# Designing a minibinder against FlaF

The target was the flagellar biosynthesis regulatory protein FlaF.

Target sequence: MYQFSYADIQTDSVADAKDRERQLLTRSIDMLAAAAAVGHGSMEAAEALHFTNRVWTTFVEDLGSSDNALPKELRANLISIGLWLLREAEDIRQGRTNNFEGLIEVSQIIRDGIQ

Starting binder sequence: MVEEIFEEYKEFFSTLDVDGKSVPELLSKYEEFQSETREKIKSLTPEERTELAKLRVNLVFELANS

Co-folded model of the target and the binder:
């Protein structure tokens, strides 16, 4: 696996890292909202779900790293949420559900909890 | 029903070892857990599934604030 650096988030401070996470979640939320307005199976839905997948895969990898400074119990529960988001997004991609609102609402709650 | 499933999730993730695990590995363990609860989860409406996720998020913030 290769480590990726997003071009729009090239900073090193803890406060800047939290800003990057909020920005990524905001973009995911905006893309999901646009996709919900067009409908599942659209190009917009595919792009939104793919971006959301990349964001949460990165977050789960970081939370699973033994170098992560957060308490183990908090990390495990955040990973639990990320795995739910990844699975729900896949279920939308496969046509098993249309729960864009669920993805958006949970993503909003997590983003707003990042201080 | 949502509360029952929530307690099952809480128990599973409280014992899950996440350190040094890859995302595919964690997803595999998550899906194994879900095979046990799949019928209960299938009976939930999309609104109920979202409520379940929100309960799990609330637990995260309770842990972060304690």
């Amino acid at each position: 696996m290769y480590q990726f650096s997003y071009a729009d988030i090239q900073t090193d401070s803890v406060a800047d890292a939290k800003d990057r996470e909020r920005q990524l979640l905001t973009r995911s939320i905006d893309m999901l909202a646009a996709a919900a307005a067009v409908g599942h199976g659209s190009m917009e839905a595919a792009e939104a779900l793919h971006f959301t997948n990349r964001v949460w895969t990165t977050f789960v990898e970081d939370l699973g790293s033994s170098d992560n400074a957060l308490p183990k119990e908090l990390r495990a529960n955040l990973i639990s949420i990320g795995l739910w988001l990844l699975r729900e997004a896949e279920d939308i991609r496969q046509g098993r559900t249309n729960n864009f609102e669920g993805l958006i609402e949970v993503s909003q709650i997590i983003r707003d909890g990042i201080q | 029903m949502v509360e029952e499933i929530f307690e099952e999730y809480k128990e599973f993730f409280s014992t899950l070892d996440v350190d040094g695990k890859s995302v595919p590995e964690l997803l595999s363990k998550y899906e194994e857990f879900q095979s046990e609860t799949r019928e209960k989860i299938k009976s939930l409406t999309p609104e109920e599934r979202t409520e379940l996720a929100k309960l799990r998020v609330n637990l995260v913030f309770e842990l972060a604030n304690s």

All structures and binding outcomes here were predictions from a modeled interface, and none was measured.

## Round 1

Binder valine 18 was mutated to isoleucine and arginine 56 to histidine, and the design ranked about the same as its parent, the starting binder. In the loop, Ile18 kept valine's contacts with target Ala76 and Ile79 and also reached Arg75. On helix 3, His56 retained a hydrogen bond to target Ser80, lost arginine's bond to its backbone, bonded to Asn77 and touched Ile81. Neither mutation was kept.

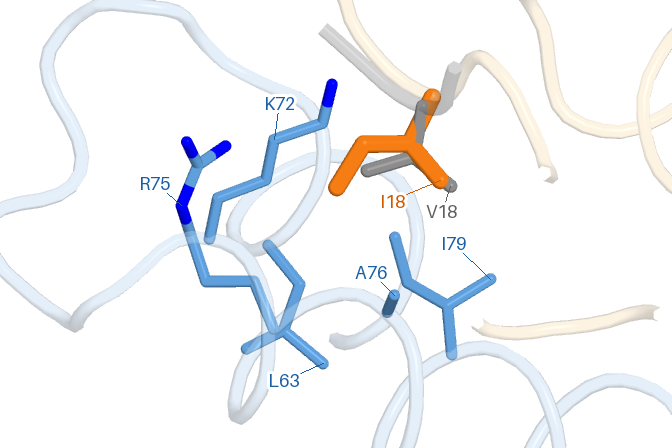
Valine 18 to isoleucine near target Arg75, Ala76 and Ile79, with the old side chain gray, the new one orange and target residues blue. Here and below, any dashes link polar atoms that lie close in one sampled model; some don't hold up in repeat predictions, and the text doesn't count them.

## Round 2

Mutating binder valine 23 to lysine and valine 60 to leucine made the design rank far worse. Val23, on helix 2, had rested against target Val60 and Glu61, and the binder's Val60, on helix 3, against target Asn77 and Leu78. Neither replacement could be placed reliably, so crowding by the longer side chains was only a possible explanation. The parent stayed.

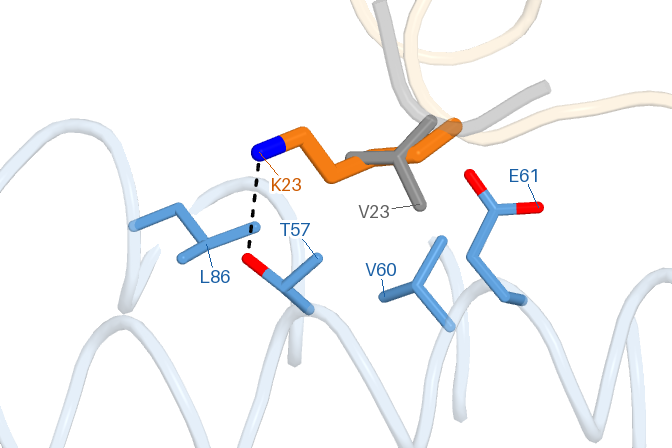
Valine 23 to lysine beside target Thr57, Val60 and Glu61.

## Round 3

With aspartate 19 changed to tryptophan and leucine 27 to tyrosine, the binder was predicted to bind more weakly. Loop residue Asp19 had formed a salt bridge with target Arg75, whereas uncharged tryptophan simply lay against Arg75 and Ser66. On helix 2, Tyr27 extended leucine's contact with target Leu83 to Leu86 and Arg87. The lost charge pair may have outweighed that broader packing, and the design was dropped.

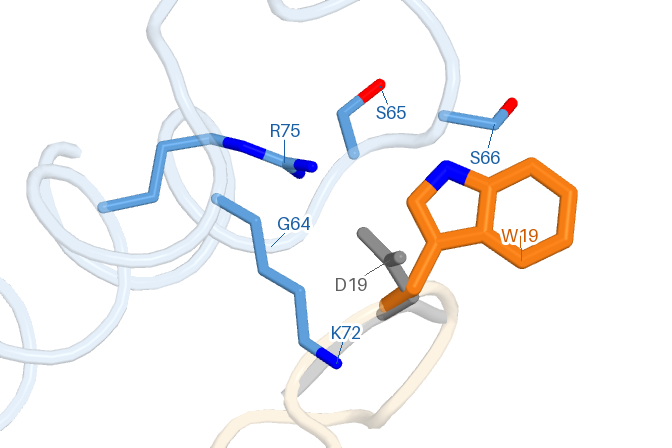
Aspartate 19 to tryptophan near target Ser66, Lys72 and Arg75.

## Round 4

Binder valine 23 to alanine, together with leucine 27 to tyrosine, was predicted to improve binding. Ala23 still met target Val60 and Glu61, and its backbone now hydrogen-bonded to Glu61. Tyr27 again spanned target Leu83, Leu86 and Arg87. In the binder loop, Asp19 gained a hydrogen bond to target Ser66, and Lys21 a backbone bond to Gly64. The smaller alanine perhaps let this region settle closer. Both mutations entered the parent.

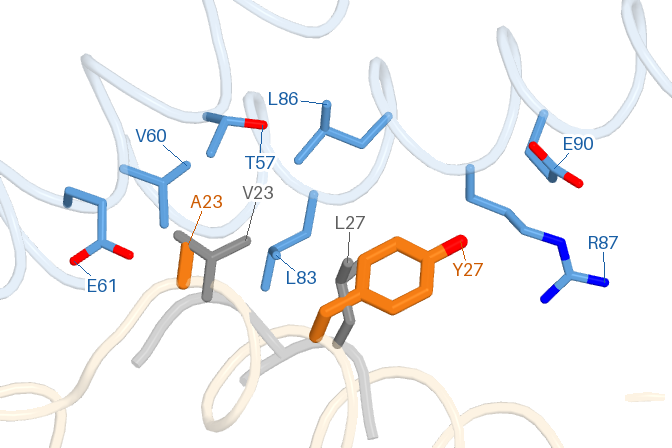
Valine 23 to alanine and leucine 27 to tyrosine, with target Val60, Glu61, Leu83, Leu86 and Arg87.

## Round 5

On binder helix 3, proline 46 went to aspartate and arginine 56 to histidine, and the result ranked better. Proline had only grazed target Asn99; Asp46 lay against it and hydrogen-bonded to Thr97, despite the nearby negative charge of Glu88. His56 traded arginine's hydrogen bonding with target Ser80 for a bond to Asn77 and contact with Ile81. The neutral first round, which included His56, hinted that Asp46 mattered more, without isolating it. Both were carried forward.

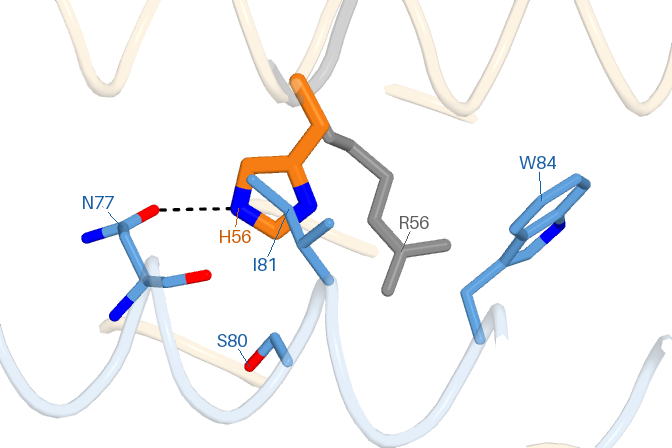
Arginine 56 to histidine among target Asn77, Ser80, Ile81 and Trp84.

## Round 6

Binder valine 18 to glutamate and leucine 59 to glutamine were together predicted to be severely damaging. Glu18 formed salt bridges with target Lys72 and Arg75 but left Ala76. Position 59, on helix 3, only skimmed target Asn77 before and after. Elsewhere, binder His56 lost target Asn77, and Ala64 lost Leu74. Stripping water from a carboxylate beside the nonpolar target Ile79 may have cost more than the salt bridges returned. Both were discarded.

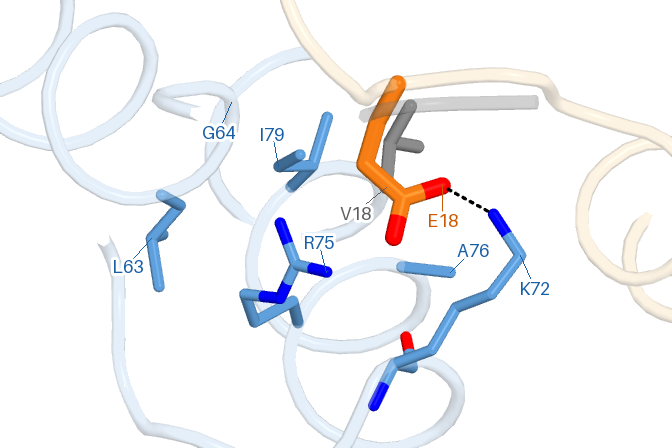
Valine 18 to glutamate near target Lys72, Arg75, Ala76 and Ile79.

## Round 7

A binder carrying alanine 23 to serine and aspartate 46 to glutamate was inferior by the score. Ser23 made the same contacts as alanine. The longer Glu46 kept target Thr97 and Asn99, added a hydrogen bond to the Asn98 backbone and no longer sat close to Glu88. These contacts did not explain the decline. The parent was retained.

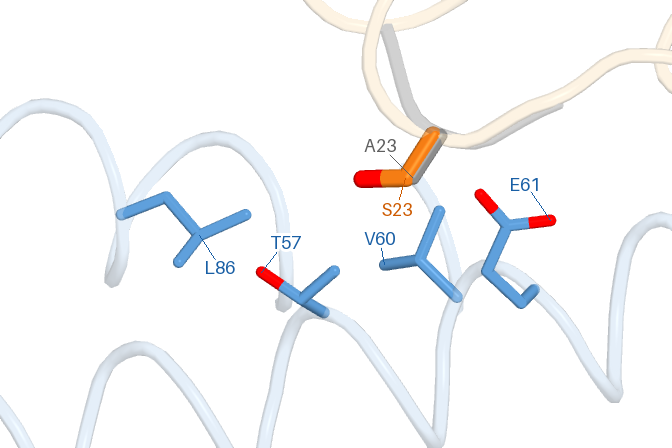
Alanine 23 to serine beside target Thr57, Val60 and Glu61.

## Round 8

The binder mutations glutamate 31 to isoleucine, alanine 53 to glycine and leucine 59 to histidine were jointly predicted to be advantageous. On helix 2, Ile31 still touched target Arg87 but gave up the salt bridge, while binder Gln34 gained a hydrogen bond to that arginine. On helix 3, Gly53 had little of alanine's contact with target Trp84, and His59 only brushed Asn77.

Backbone hydrogen bonds appeared between binder Arg49 and target Trp84, and between binder Asp46 and target Asn99, although Arg49 and His56 lost their bonds to target Thr97 and Asn77. Removing a methyl group may have let helix 3 sit differently, but no mutation could be credited alone. All three were kept.

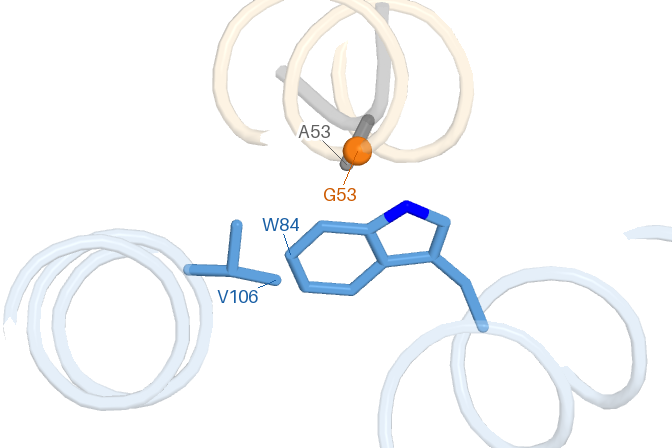
Alanine 53 to glycine next to target Trp84 and Val106.

## Round 9

After methionine 1 was changed to serine and valine 60 to alanine, the binder was predicted to bind more tightly. Its first residue made no lasting target contact in either form. Ala60 let go of target Leu78 but stayed against Asn77 and Ile81, while binder His56 gained contact with Ile81 and His59 hydrogen-bonded to Asn77. A smaller side chain plausibly let its neighbors approach the target helix. This design became the parent.

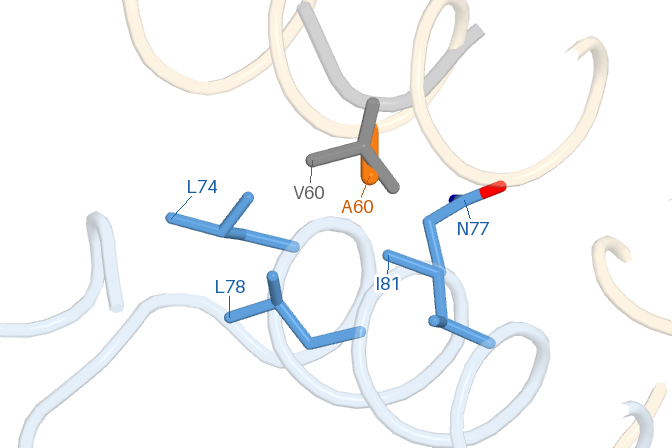
Binder valine 60 to alanine facing target Asn77, Leu78 and Ile81.

## Round 10

The design ranked far worse when binder aspartate 19 went to tyrosine and tyrosine 27 to aspartate. Tyr19 touched target Lys72 and Arg75 without a salt bridge. Asp27 paired with target Arg87 but abandoned Leu83 and Leu86, and binder Lys21, Gln34 and Arg49 lost hydrogen bonds. The new charge pair apparently could not make up for these losses, and the parent stood.

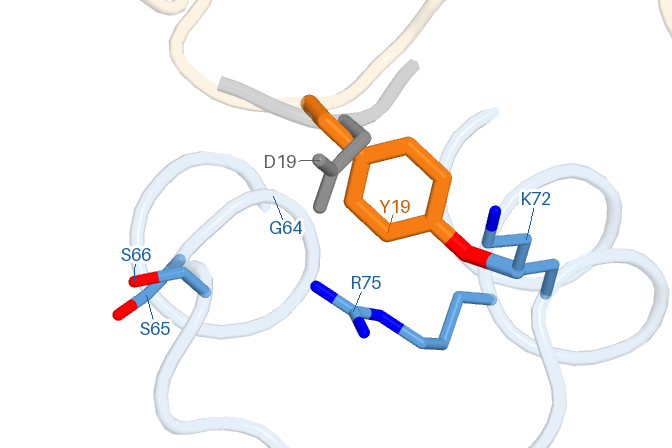
Aspartate 19 to tyrosine near target Ser66, Lys72 and Arg75.

## Round 11

Binder tyrosine 30 to leucine and leucine 63 to phenylalanine were predicted to be tolerated, with little net change. On helix 2, Leu30 held target Leu83 but lost the ring's reach to Trp84 and Arg87. Near the end of helix 3, Phe63 kept target Glu73 and exchanged Asn77 for Leu74. Binder Leu52 and His56 picked up Trp84, which may have compensated. Neither mutation was adopted.

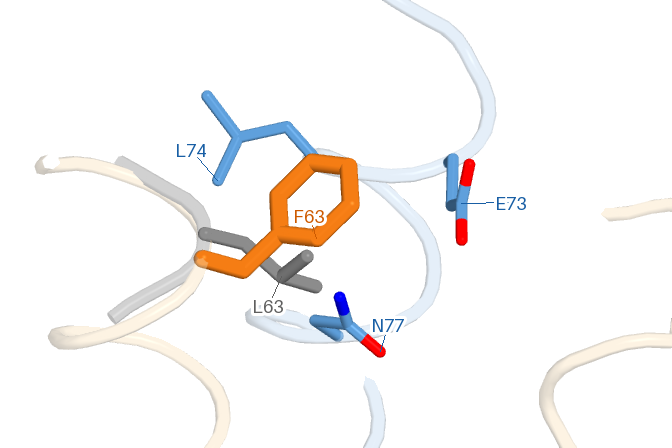
Leucine 63 to phenylalanine beside target Glu73, Leu74 and Asn77.

## Round 12

Changing binder leucine 63 to isoleucine and alanine 64 to isoleucine left the ranking essentially unchanged. Ile63 added target Leu74 to its contacts with Glu73 and Asn77, and Ile64 met Leu74 as alanine had. Binder Ala60 lost target Ile81. This helix end seemed to accept extra nonpolar bulk without profiting from it, and the parent remained.

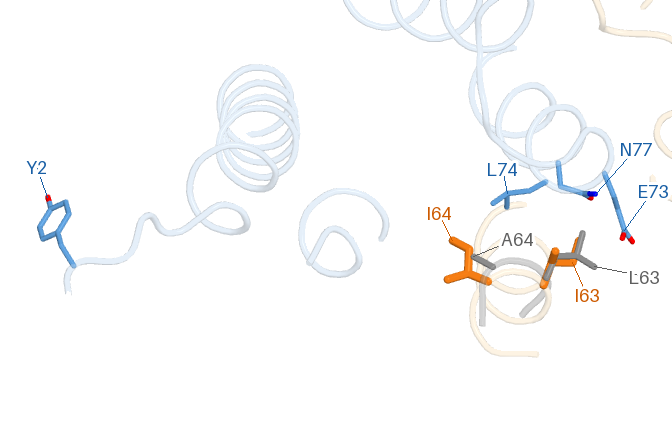
Leucine 63 and alanine 64, each to isoleucine, near target Glu73, Leu74 and Asn77.

## Round 13

Binder serine 22 to histidine, alanine 23 to asparagine and threonine 50 to alanine were predicted to impair binding greatly. Loop position 22 stayed marginal to the interface. Asn23 lost alanine's hold on target Val60 and Glu61, and binder Gly20 lost its backbone bond to target Gly64. On helix 3, Ala50 lacked a hydroxyl and lost the hydrogen bond to target Asn99. Either site could have driven the decline, and all three mutations were rejected.

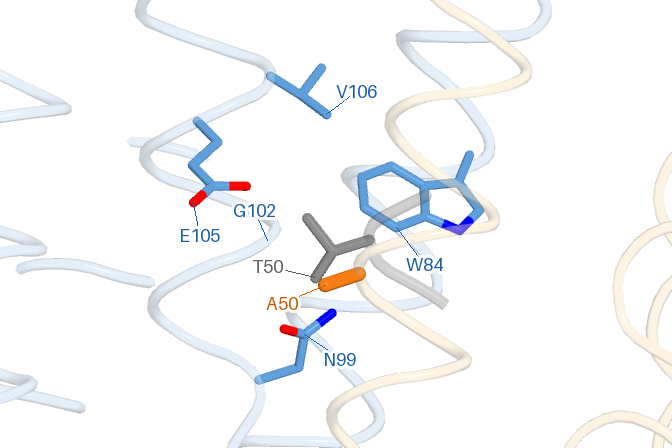
Threonine 50 to alanine among target Asn99, Gly102 and Glu105.

## Round 14

With tyrosine 27 mutated to valine and alanine 60 to glycine, the binder was far inferior by the score. The short Val27 scarcely reached target Leu83 and Leu86 and missed Arg87. Gly60 made a backbone hydrogen bond to target Asn77 but lost alanine's packing against Asn77 and Ile81. Lost nonpolar contact was a likely cause, perhaps compounded by glycine's tendency to loosen helices. Neither was kept.

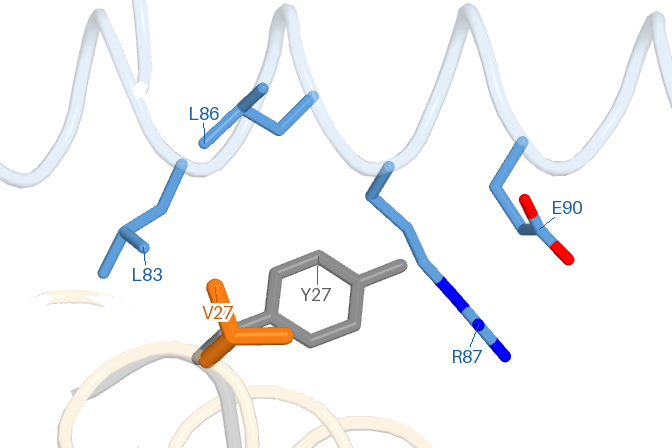
Tyrosine 27 to valine facing target Leu83, Leu86 and Arg87.

## Round 15

This round changed binder aspartate 19 to serine, lysine 54 to arginine and leucine 63 to histidine, giving a design predicted to bind much more weakly. Ser19 lost the salt bridge to target Arg75. On helix 3, Arg54 preserved the bridge to target Glu105 but lost Ile109, and His63 replaced leucine's packing with a hydrogen bond to target Glu73. The decline fitted the earlier replacements of Asp19, though none was tested alone. The parent was unchanged.

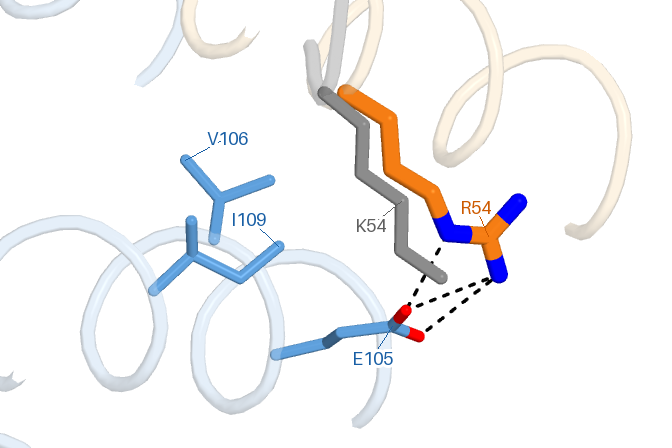
Lysine 54 to arginine beside target Glu105, Val106 and Ile109.

## Round 16

Binder valine 18 to isoleucine, paired with isoleucine 31 back to glutamate, ranked roughly level with the parent. Ile18 kept target Ala76 and Ile79 and added Lys72 and Arg75. Glu31 did not recover its salt bridge with target Arg87, and binder Lys21, Leu26 and Ala60 lost contacts. Gains and losses may have canceled, and the pair was set aside.

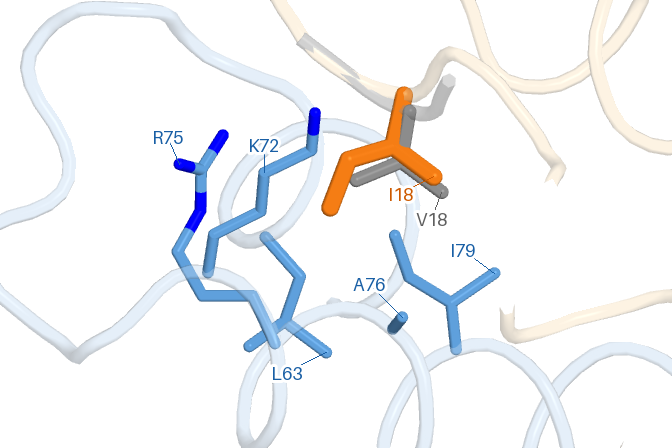
Valine 18 to isoleucine with target Lys72, Arg75, Ala76 and Ile79.

## Round 17

Mutating binder aspartate 46 to phenylalanine and phenylalanine 61 to asparagine was predicted to be highly damaging. Phe46 lay along target Thr97, Asn98 and Asn99 without aspartate's hydrogen bonds. Further along helix 3, Phe61 had touched target Met1 and Gly113, whereas Asn61 found no stable partner. Both the polar anchor and the aromatic packing may have mattered. The design was dropped.

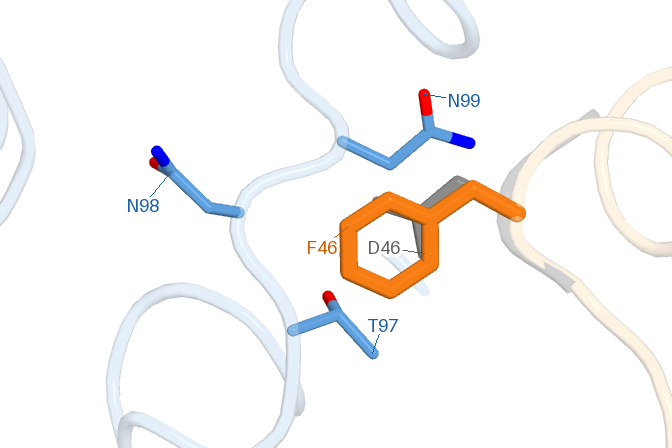
Aspartate 46 to phenylalanine against target Thr97, Asn98 and Asn99.

## Round 18

Binder valine 18 to methionine with alanine 64 to isoleucine ranked worse. Met18 reached target Lys72 and Arg75 as well as Ala76 and Ile79, and Ile64 stayed on Leu74. However, binder Lys21 lost its backbone bond to target Gly64, and Ala60 lost Asn77 and Ile81. The larger side chains may have held their neighbors away from the target. Neither was retained.

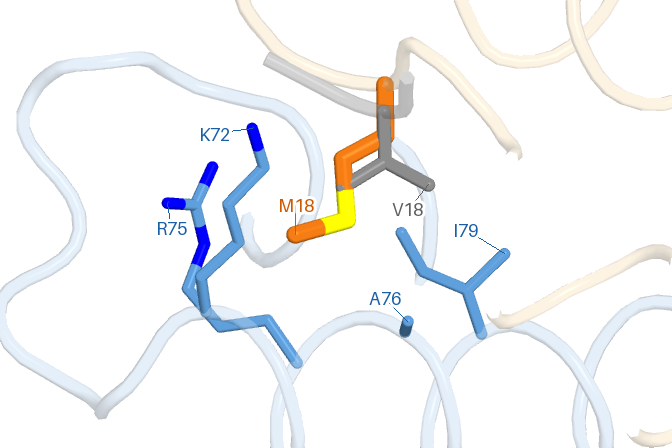
Valine 18 to methionine near target Lys72, Arg75, Ala76 and Ile79.

## The final design and what FlaF wants from a binder

The best design was the parent from round 9, which ranked far better than the start and had a confidently predicted interface. It carried Ser1, Ala23, Tyr27, Ile31, Asp46, Gly53, His56, His59 and Ala60.

Final sequence: SVEEIFEEYKEFFSTLDVDGKSAPELYSKYIEFQSETREKIKSLTDEERTELGKLHVNHAFELANS

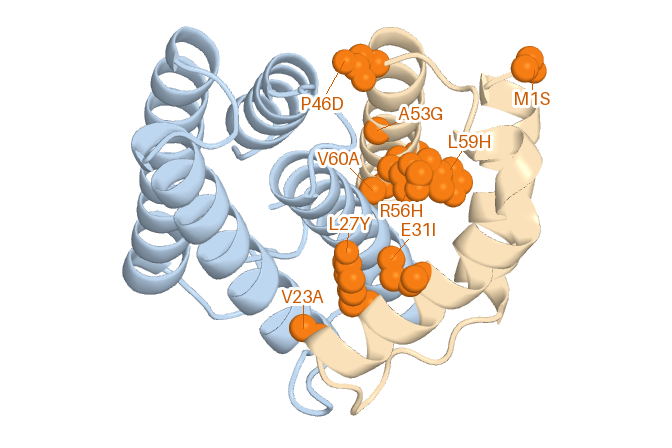
The final complex, with the target pale blue, the binder pale orange and side chains that differ from the start as orange spheres.

Because mutations always came in groups, preferences at single positions remained inferences. In the binder loop, the predictions favored valine or isoleucine at 18 against target Ala76 and Ile79, aspartate at 19 opposite Arg75, and a backbone close enough to bond with Gly64. On binder helix 2, they favored a small alanine at 23 and a broad tyrosine at 27 covering target Leu83, Leu86 and Arg87.

On binder helix 3, they favored the hydrogen bonders Asp46 and Thr50 at the target's Thr97 to Asn99 loop, and a positive Lys54 opposite Glu105. Nonpolar contact came from binder Val57 against target Ile81, Ile109 and Ile110, along with a compact Ala60 and an aromatic Phe61. Binder positions 30, 31 and 63 tolerated some variation.

The predictions disfavored designs that removed the binder's acid at 19, put an acid at 18, placed polar residues at 23, shortened Tyr27, or used leucine or glycine at 60. Added contacts, even salt bridges, often brought no predicted benefit when neighboring packing and hydrogen bonds were lost.